# Tuning a minibinder against 5-hydroxyisourate hydrolase

A serine ends the chain of this alphaproteobacterial 5-hydroxyisourate hydrolase, and it sits right in the site our 66-residue minibinder covers. Nearby, strands present leucines and histidines, bordered by polar and charged loops.

Target sequence: MAETSKADGGRLTTHVLDTATGKPAAGLSIALYRLDGSARTHLKTVATNADGRCDAALLAGAEFRAGEYELVFAAGDYLRGQGTKLPEPAFLDSVPIRFGMAEAVHYHVPLLISPYGYSTYRGS

Starting binder: GNEEDEDDLEEEMLDLMEHFRDQGWLTEKELKEKKRKFKKWKKKSSTRKAYRKFLRYIMNFIRRKQ

Modelled complex:
């Protein structure tokens, strides 16, 4: 009955924070895929803005579909771009996170990243 | 929808701090104190401004503990 723009259909958002510097991770490339059985479909690739966010939700409105997804964060490229010296191959280079969205609601899937560790969680 | 809506930003900050507690970067006492501090900052300014300022604060806080 009551309608809010935040809960009107599903949404996927992310936020990348650099725990080594204590700052948002700006300019970090994120690829979004949809998983259907063994198939993996690329939907879009975007980069984080100065706040470590995407300028628009990764999925919203008619784009949203419940299902299985994967975000692939280009952590190594970001860290090298910051001037961080990484071994070859880097311990964390491409960071994939697979998750499910069972309902048409907001899913916030942030990444905390440093050269030798990462974590994610479901926010709101 | 905008991913930076004010209600979303408040929940994001609270969730982030709870995650920090789960990772062992904040104690339970620190979590409660930081949540209260963020809510006070939010009341003194816009939620967006409070979020950006507090994010710098909390990220530096956990970085210095490491």
């Amino acid at each position: 009955m009551a309608e809010t723009s935040k809960a009107d259909g599903g949404r996927l958002t992310t936020h990348v924070l650099d725990t080594a510097t204590g700052k948002p991770a700006a300019g970090l490339s994120i690829a979004l895929y949809r998983l259907d059985g063994s198939a993996r479909t690329h939907l879009k690739t975007v980069a984080t803005n100065a706040d470590g966010r995407c300028d628009a939700a990764l999925l919203a409105g008619a784009e949203f579909r419940a299902g299985e997804y994967e975000l692939v964060f280009a952590a190594g490229d970001y860290l090298r771009g910051q001037g961080t010296k990484l071994p070859e191959p880097a311990f964390l280079d491409s960071v994939p996170i697979r998750f499910g969205m069972a309902e048409a609601v907001h899913y916030h899937v942030p990444l905390l990243i440093s050269p030798y560790g990462y974590s994610t969680y479901r926010g709101s | 929808g905008n991913e930076e809506d004010e209600d979303d930003l408040e929940e994001e900050m609270l969730d982030l701090m709870e995650h920090f507690r789960d990772q062992g970067w904040l104690t339970e006492k620190e979590l409660k104190e930081k949540k209260r501090k963020f809510k006070k900052w939010k009341k003194k300014s816009s939620t967006r401004k409070a979020y950006r300022k507090f994010l710098r604060y909390i990220m530096n806080f956990i970085r210095r503990k490491q």

Nothing here was measured: every structure and outcome is a computed prediction. Each mutant is built on the best design so far, called the parent, and its substitutions carry forward only if it improves on that parent. The binder starts out touching the target mainly through helices 1 and 3.

## E6K, E12N, H19K, Y51L

In helix 1, E6 has no steady contact, E12 forms a salt bridge with target R53, and H19 hydrogen-bonds to target S119. In helix 3, Y51 bonds to target H15 and R53. Predicted recognition is far poorer than the parent's. No reliable pose emerges, perhaps because several polar anchors change together.

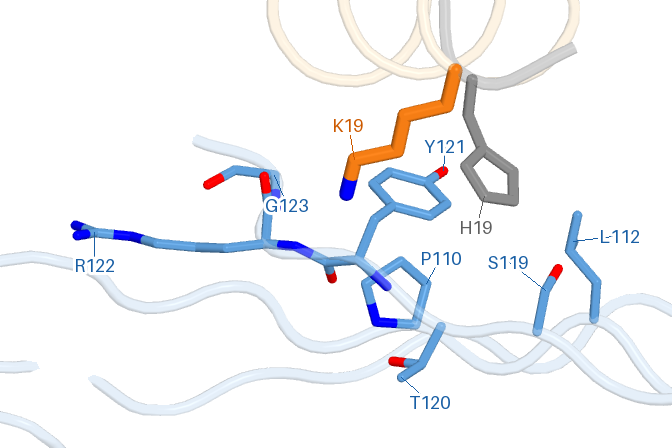
H19K overlaid on the parent's pose near target S119 and Y121, with the old side chain gray, the new one orange and the target blue. Here and below, any dashes link polar atoms that lie close in one sampled model; a bond that most other predictions lack is treated as absent in the text.

## E11L, L16W, W25L, L55W

E11 touches target S124, while L16, W25 and L55 together cover target L17 and L112. Against the parent, this mutant ranks far lower for predicted binding. Both new tryptophans find contacts, but the pose shifts and L11 leaves the target, suggesting that the added bulk displaces the helices.

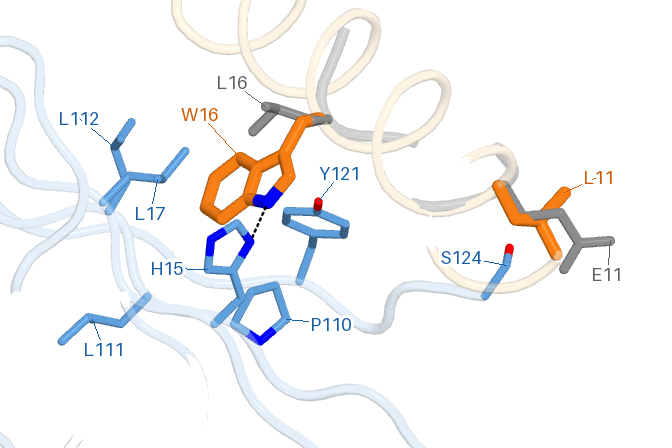
L16W and E11L near target L17, L112 and S124.

## G1S, R52Y, L55F

G1 has no steady partner. In helix 3, R52 pairs with target D51 and L55 rests on target L17. This sequence is predicted to bind more tightly and becomes the parent.

In a shifted pose, Y52 hydrogen-bonds to target H15 and the D51 backbone and lies against target P24. F55 extends from target L17 to T19, G22 and K23, and binder R48 takes over the salt bridge. The two rings probably cover this surface better, though neither is tested alone.

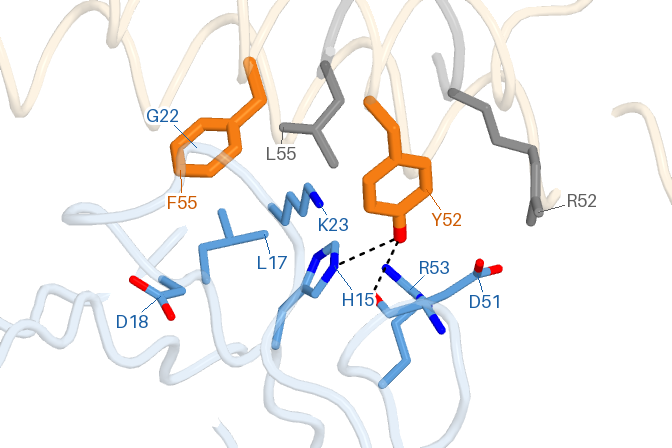
L55F and R52Y near target H15, L17, G22 and D51.

## L9V, E12V, R63W

L9 grazes target R53, E12 bonds to target R53 and H15, and R63 bonds to the backbone of target T19 and A20. Modelled recognition falls far below the parent's. V12 hardly reaches the target and W63 only packs against it, so nonpolar contact seems a poor replacement for those bonds.

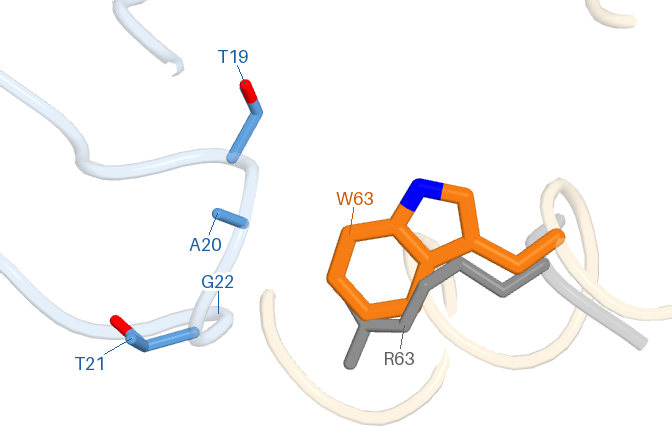
R63W beside target T19, A20 and T21.

## R48D, F55W, M59T, R63N

R48 pairs with target D51, while F55, M59 and R63 line the loop around target T19. The computed ranking is far lower than the parent's. The loop is still contacted, but D48 now puts a negative charge beside target D51, a likely repulsion, and binder L16 loses target L112 and Y121.

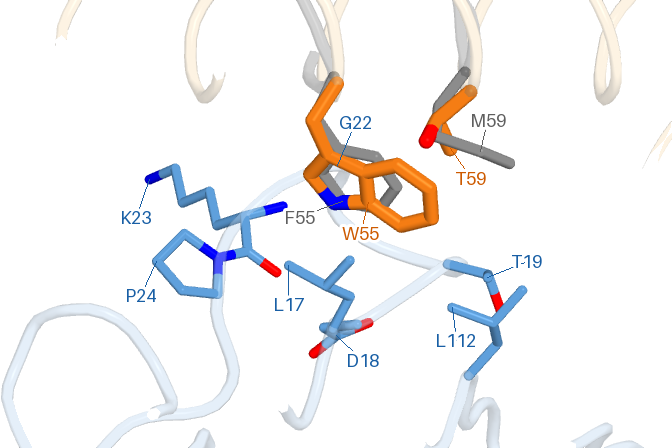
F55W and M59T near target L17, T19 and G22.

## D15H, Y52K, F55T

D15 hydrogen-bonds to the target's terminal S124, and Y52 and F55 cover target H15 and L17. Binding is predicted to be much looser. K52 pairs with target D51, but the bonds to S124 and much of the ring packing disappear, probably outweighing that gain.

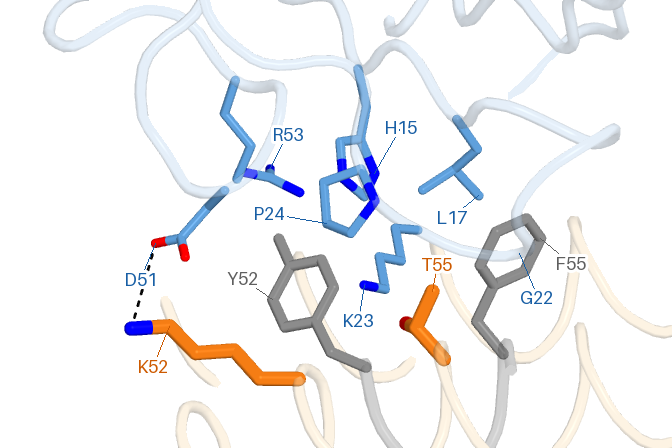
Y52K and F55T near target H15, L17 and D51.

## E11A, E12K, F20S, Y51R

These four binder residues touch target S124, R53, L112 and H15, respectively. Predicted recognition is far poorer, with no dependable pose. Placing lysine where glutamate faced target R53 is one plausible cause.

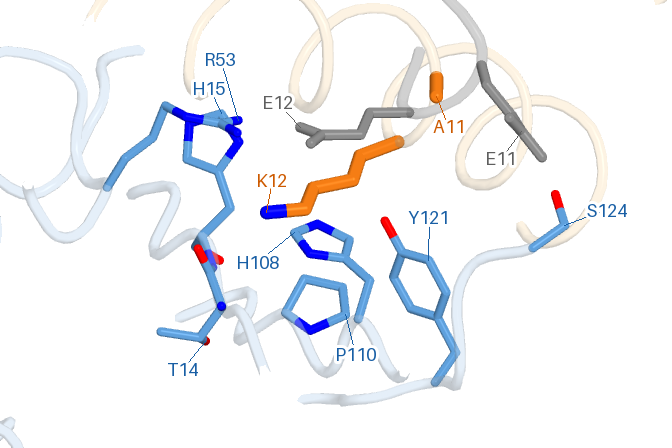
E12K and E11A overlaid on the parent's pose near target R53, H108 and S124.

## L9H, D15N, F55S

L9 skims target R53, D15 holds target S124, and F55 spans target L17 and the adjoining loop. The mutant ranks far below the parent for predicted binding. N15 bonds to the backbone of target G123 instead, and S55 only brushes target G22. Both helices appear to lose grip.

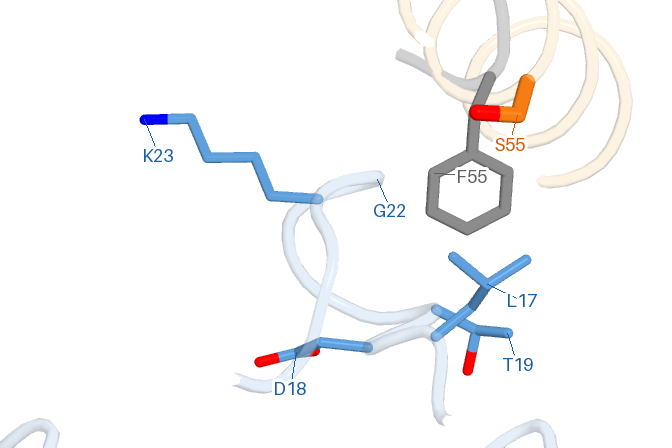
F55S near target L17, T19 and G22.

## E11Q, R48K, Y51W, F55R

In the parent, these positions meet target S124, D51, H15 and L17, respectively. This sequence is expected to bind much more loosely. R55 turns toward target D51, K48 disengages, and in the shifted pose Y52 loses target H15 and P24. The new arginine may compete with its neighbors.

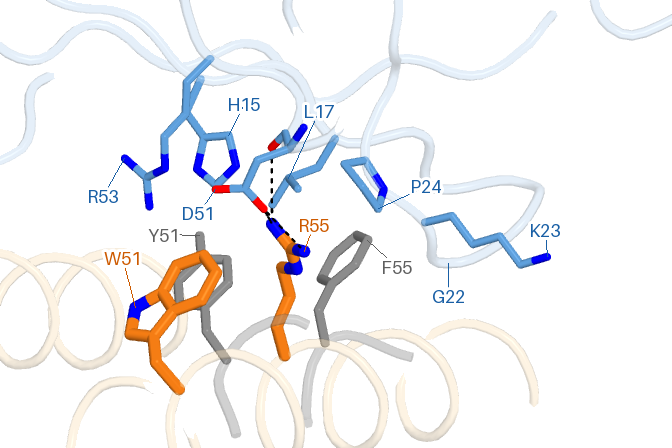
F55R and Y51W near target H15, P24 and D51.

## D15P, H19M, F55Q

D15 and H19 hydrogen-bond to target S124 and S119, and F55 covers target L17. Computed recognition is far poorer, and the binder cannot be placed reliably. Proline tends to break helices, which could compound the loss of these side chains.

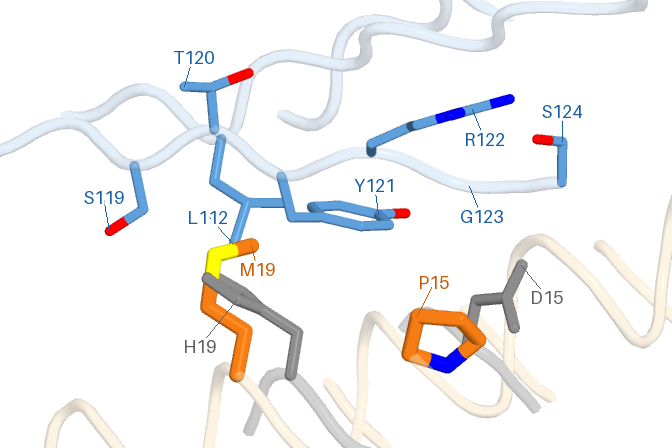
H19M and D15P near target S119, Y121 and S124.

## E12G, F20V, R48Y, Y52W

E12 and R48 form salt bridges with target R53 and D51, F20 touches target L112, and Y52 bonds to target H15. Predicted binding ranks far below the parent's. G12 and V20 lose contact, Y48 hydrogen-bonds to target D51, and W52 packs without tyrosine's hydrogen bonds. Losing both charge pairs probably contributes.

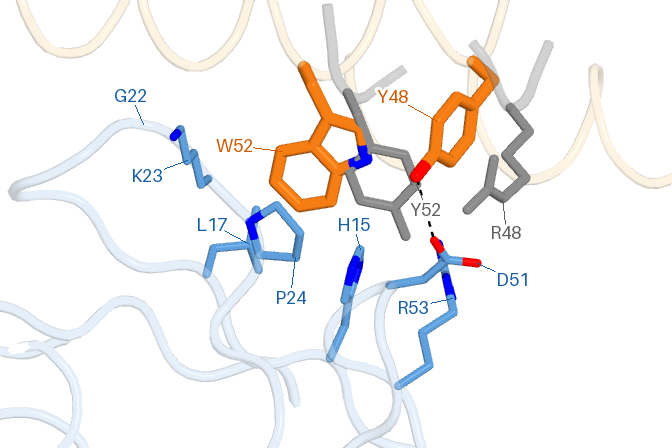
Y52W and R48Y near target H15, P24 and D51.

## Y51M, F55S, R56Y, R63T

Along helix 3, these residues contact target H15, L17, G22 and T19, respectively. Modelled binding is much looser. With no trustworthy pose, we can only suspect that too much of this helix's binding face is gone.

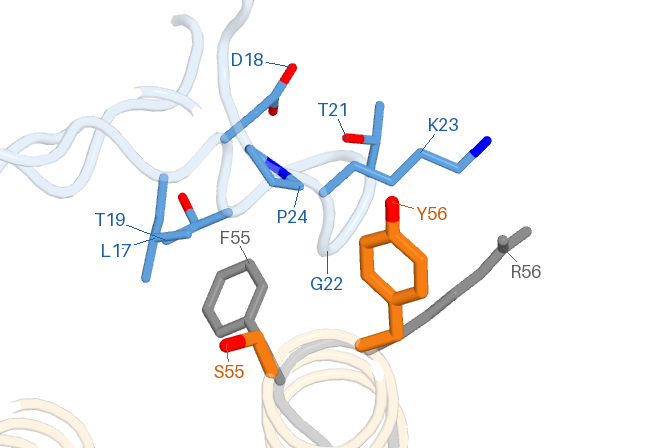
F55S and R56Y near target L17, G22 and K23.

## E4V, E11R, M59L

E4, in the binder's opening loop, has no steady partner. E11 bonds to target S124, and M59 touches target T19 and G22. Predicted recognition improves, and this mutant becomes the parent.

V4 packs against target R53, and binder N2 engages target C54, D55 and A56. Binder R11 bonds to the backbone of target S124, while L59 keeps target T19. The newly engaged loop may explain the gain, but no substitution is isolated.

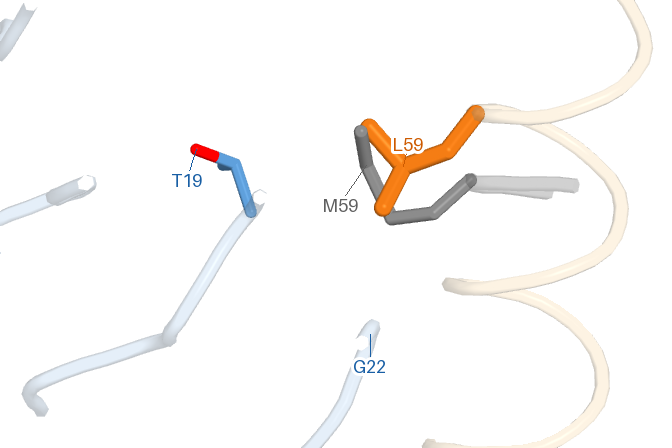
M59L beside target T19 and G22.

## K42F, R48K, K49E, Y51W

K42 and K49 lack steady contacts, R48 pairs with target D51, and Y51 touches target H15. The mutant ranks higher for predicted binding, so all four substitutions carry forward.

K48 keeps the salt bridge despite nearby target R53, and W51 reaches both target H15 and L17. Broader packing may help. R48K and Y51W also appeared in the much poorer mutant containing F55R, so their company seems to matter.

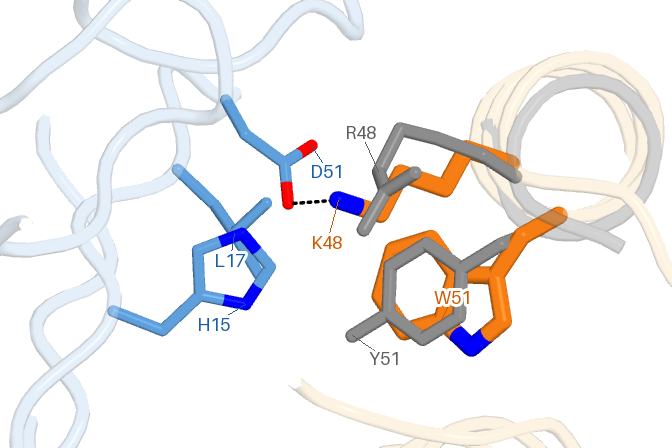
R48K and Y51W near target H15, L17 and D51.

## H19L, F55Y, L59F

H19 bonds to target S119, F55 covers target L17 and G22, and L59 touches target T19. Binding is predicted to be much looser. Both new rings still pack, but L19 cannot make the hydrogen bond and binder F20 leaves target L112, which may unsettle helix 1.

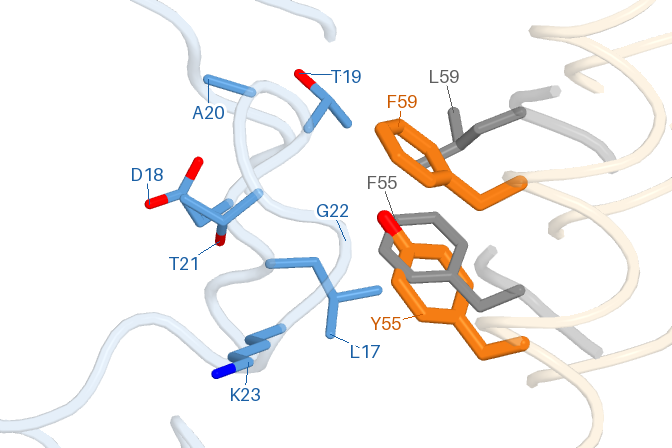
F55Y and L59F near target L17, T19 and G22.

## V4E, D15N, L59M

V4 rests on target R53, D15 bonds to target S124, and L59 meets target T19. Modelled recognition is far poorer than the parent's. M59 keeps its partner, but E4 disengages and N15 loses the serine's backbone while retaining its side chain. Asparagine appears to be an imperfect stand-in for aspartate, though the loop change may share the blame.

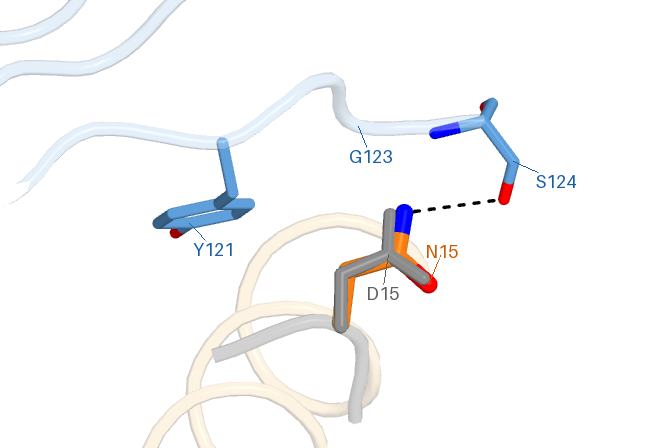
D15N near target Y121, G123 and S124.

## V4Q, H19Q, Y52K, R56S

V4 touches target R53, while H19, Y52 and R56 hydrogen-bond to target S119, H15 and G22, respectively. The computed ranking drops far below the parent's. The pose shifts, Q4 and S56 detach, Q19 loses its bond, and K52 makes only a backbone bond to target G22. The damage is probably cumulative.

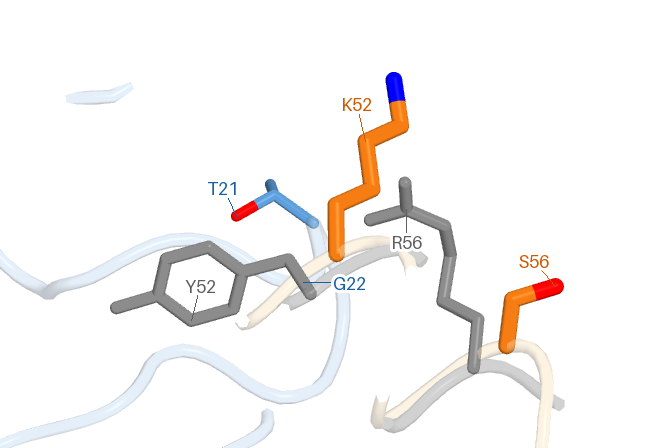
Y52K and R56S near target T21 and G22, with the parent overlaid on the new pose.

## E6A, R11E, W51Y

E6 has no steady contact, binder R11 holds target S124, and W51 covers target H15 and L17. Predicted tightness is about unchanged, so the parent stays. E11 still bonds to the serine, Y51 only grazes target H15, and F55 regains target T19. Neither R11 nor W51 looks essential to the earlier gains, although effects could cancel.

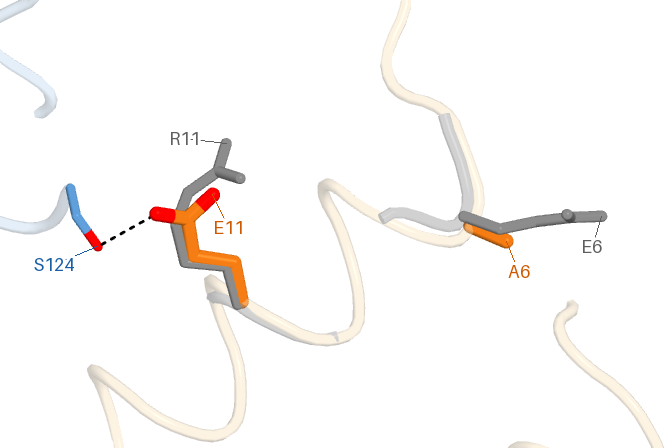
R11E and E6A, with target S124.

## What this target wants

The best design comes from the K42F, R48K, K49E, Y51W mutant, which also inherits G1S, R52Y, L55F, E4V, E11R and M59L. Its predicted binding is far better than the starting binder's, and its interface is modelled with confidence.

Final binder: SNEVDEDDLEREMLDLMEHFRDQGWLTEKELKEKKRKFKKWFKKSSTKEAWYKFFRYILNFIRRKQ

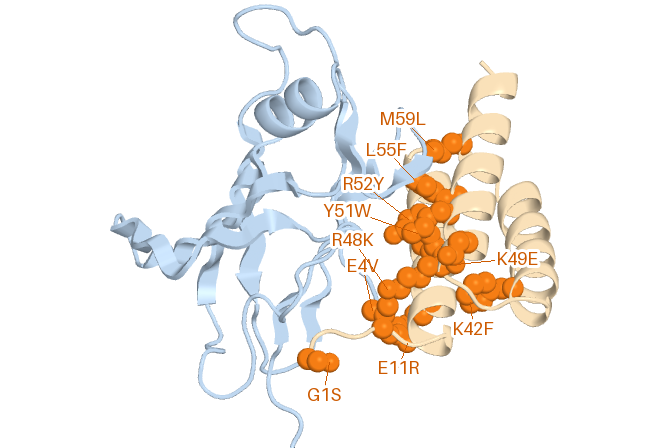
The final complex, with the target pale blue, the binder pale orange and side chains that differ from the start as orange spheres.

Because substitutions always came in groups, preferences at single positions are inferences. On helix 1, the predictions favor polar anchors: E12 for target R53, D15 for target S124 and H19 for target S119. Beside them, hydrophobic L16 and F20 cover target L112. Position 11 accepts either glutamate or arginine.

On helix 3, they favor a positive residue at 48 facing target D51, followed by an aromatic cluster over target H15 and L17: tryptophan or tyrosine at 51, a hydrogen-bonding tyrosine at 52 and phenylalanine at 55. R56 and L59 meet the target's loop at G22 and T19, while N2 and a small hydrophobic residue at 4 extend the interface to target R53 through A56.

The predictions disfavor mutants that remove the helix 1 anchors, reverse the charge at 12 or 48, or put proline inside helix 1. They also disfavor those that replace Y52 or F55, even with larger rings.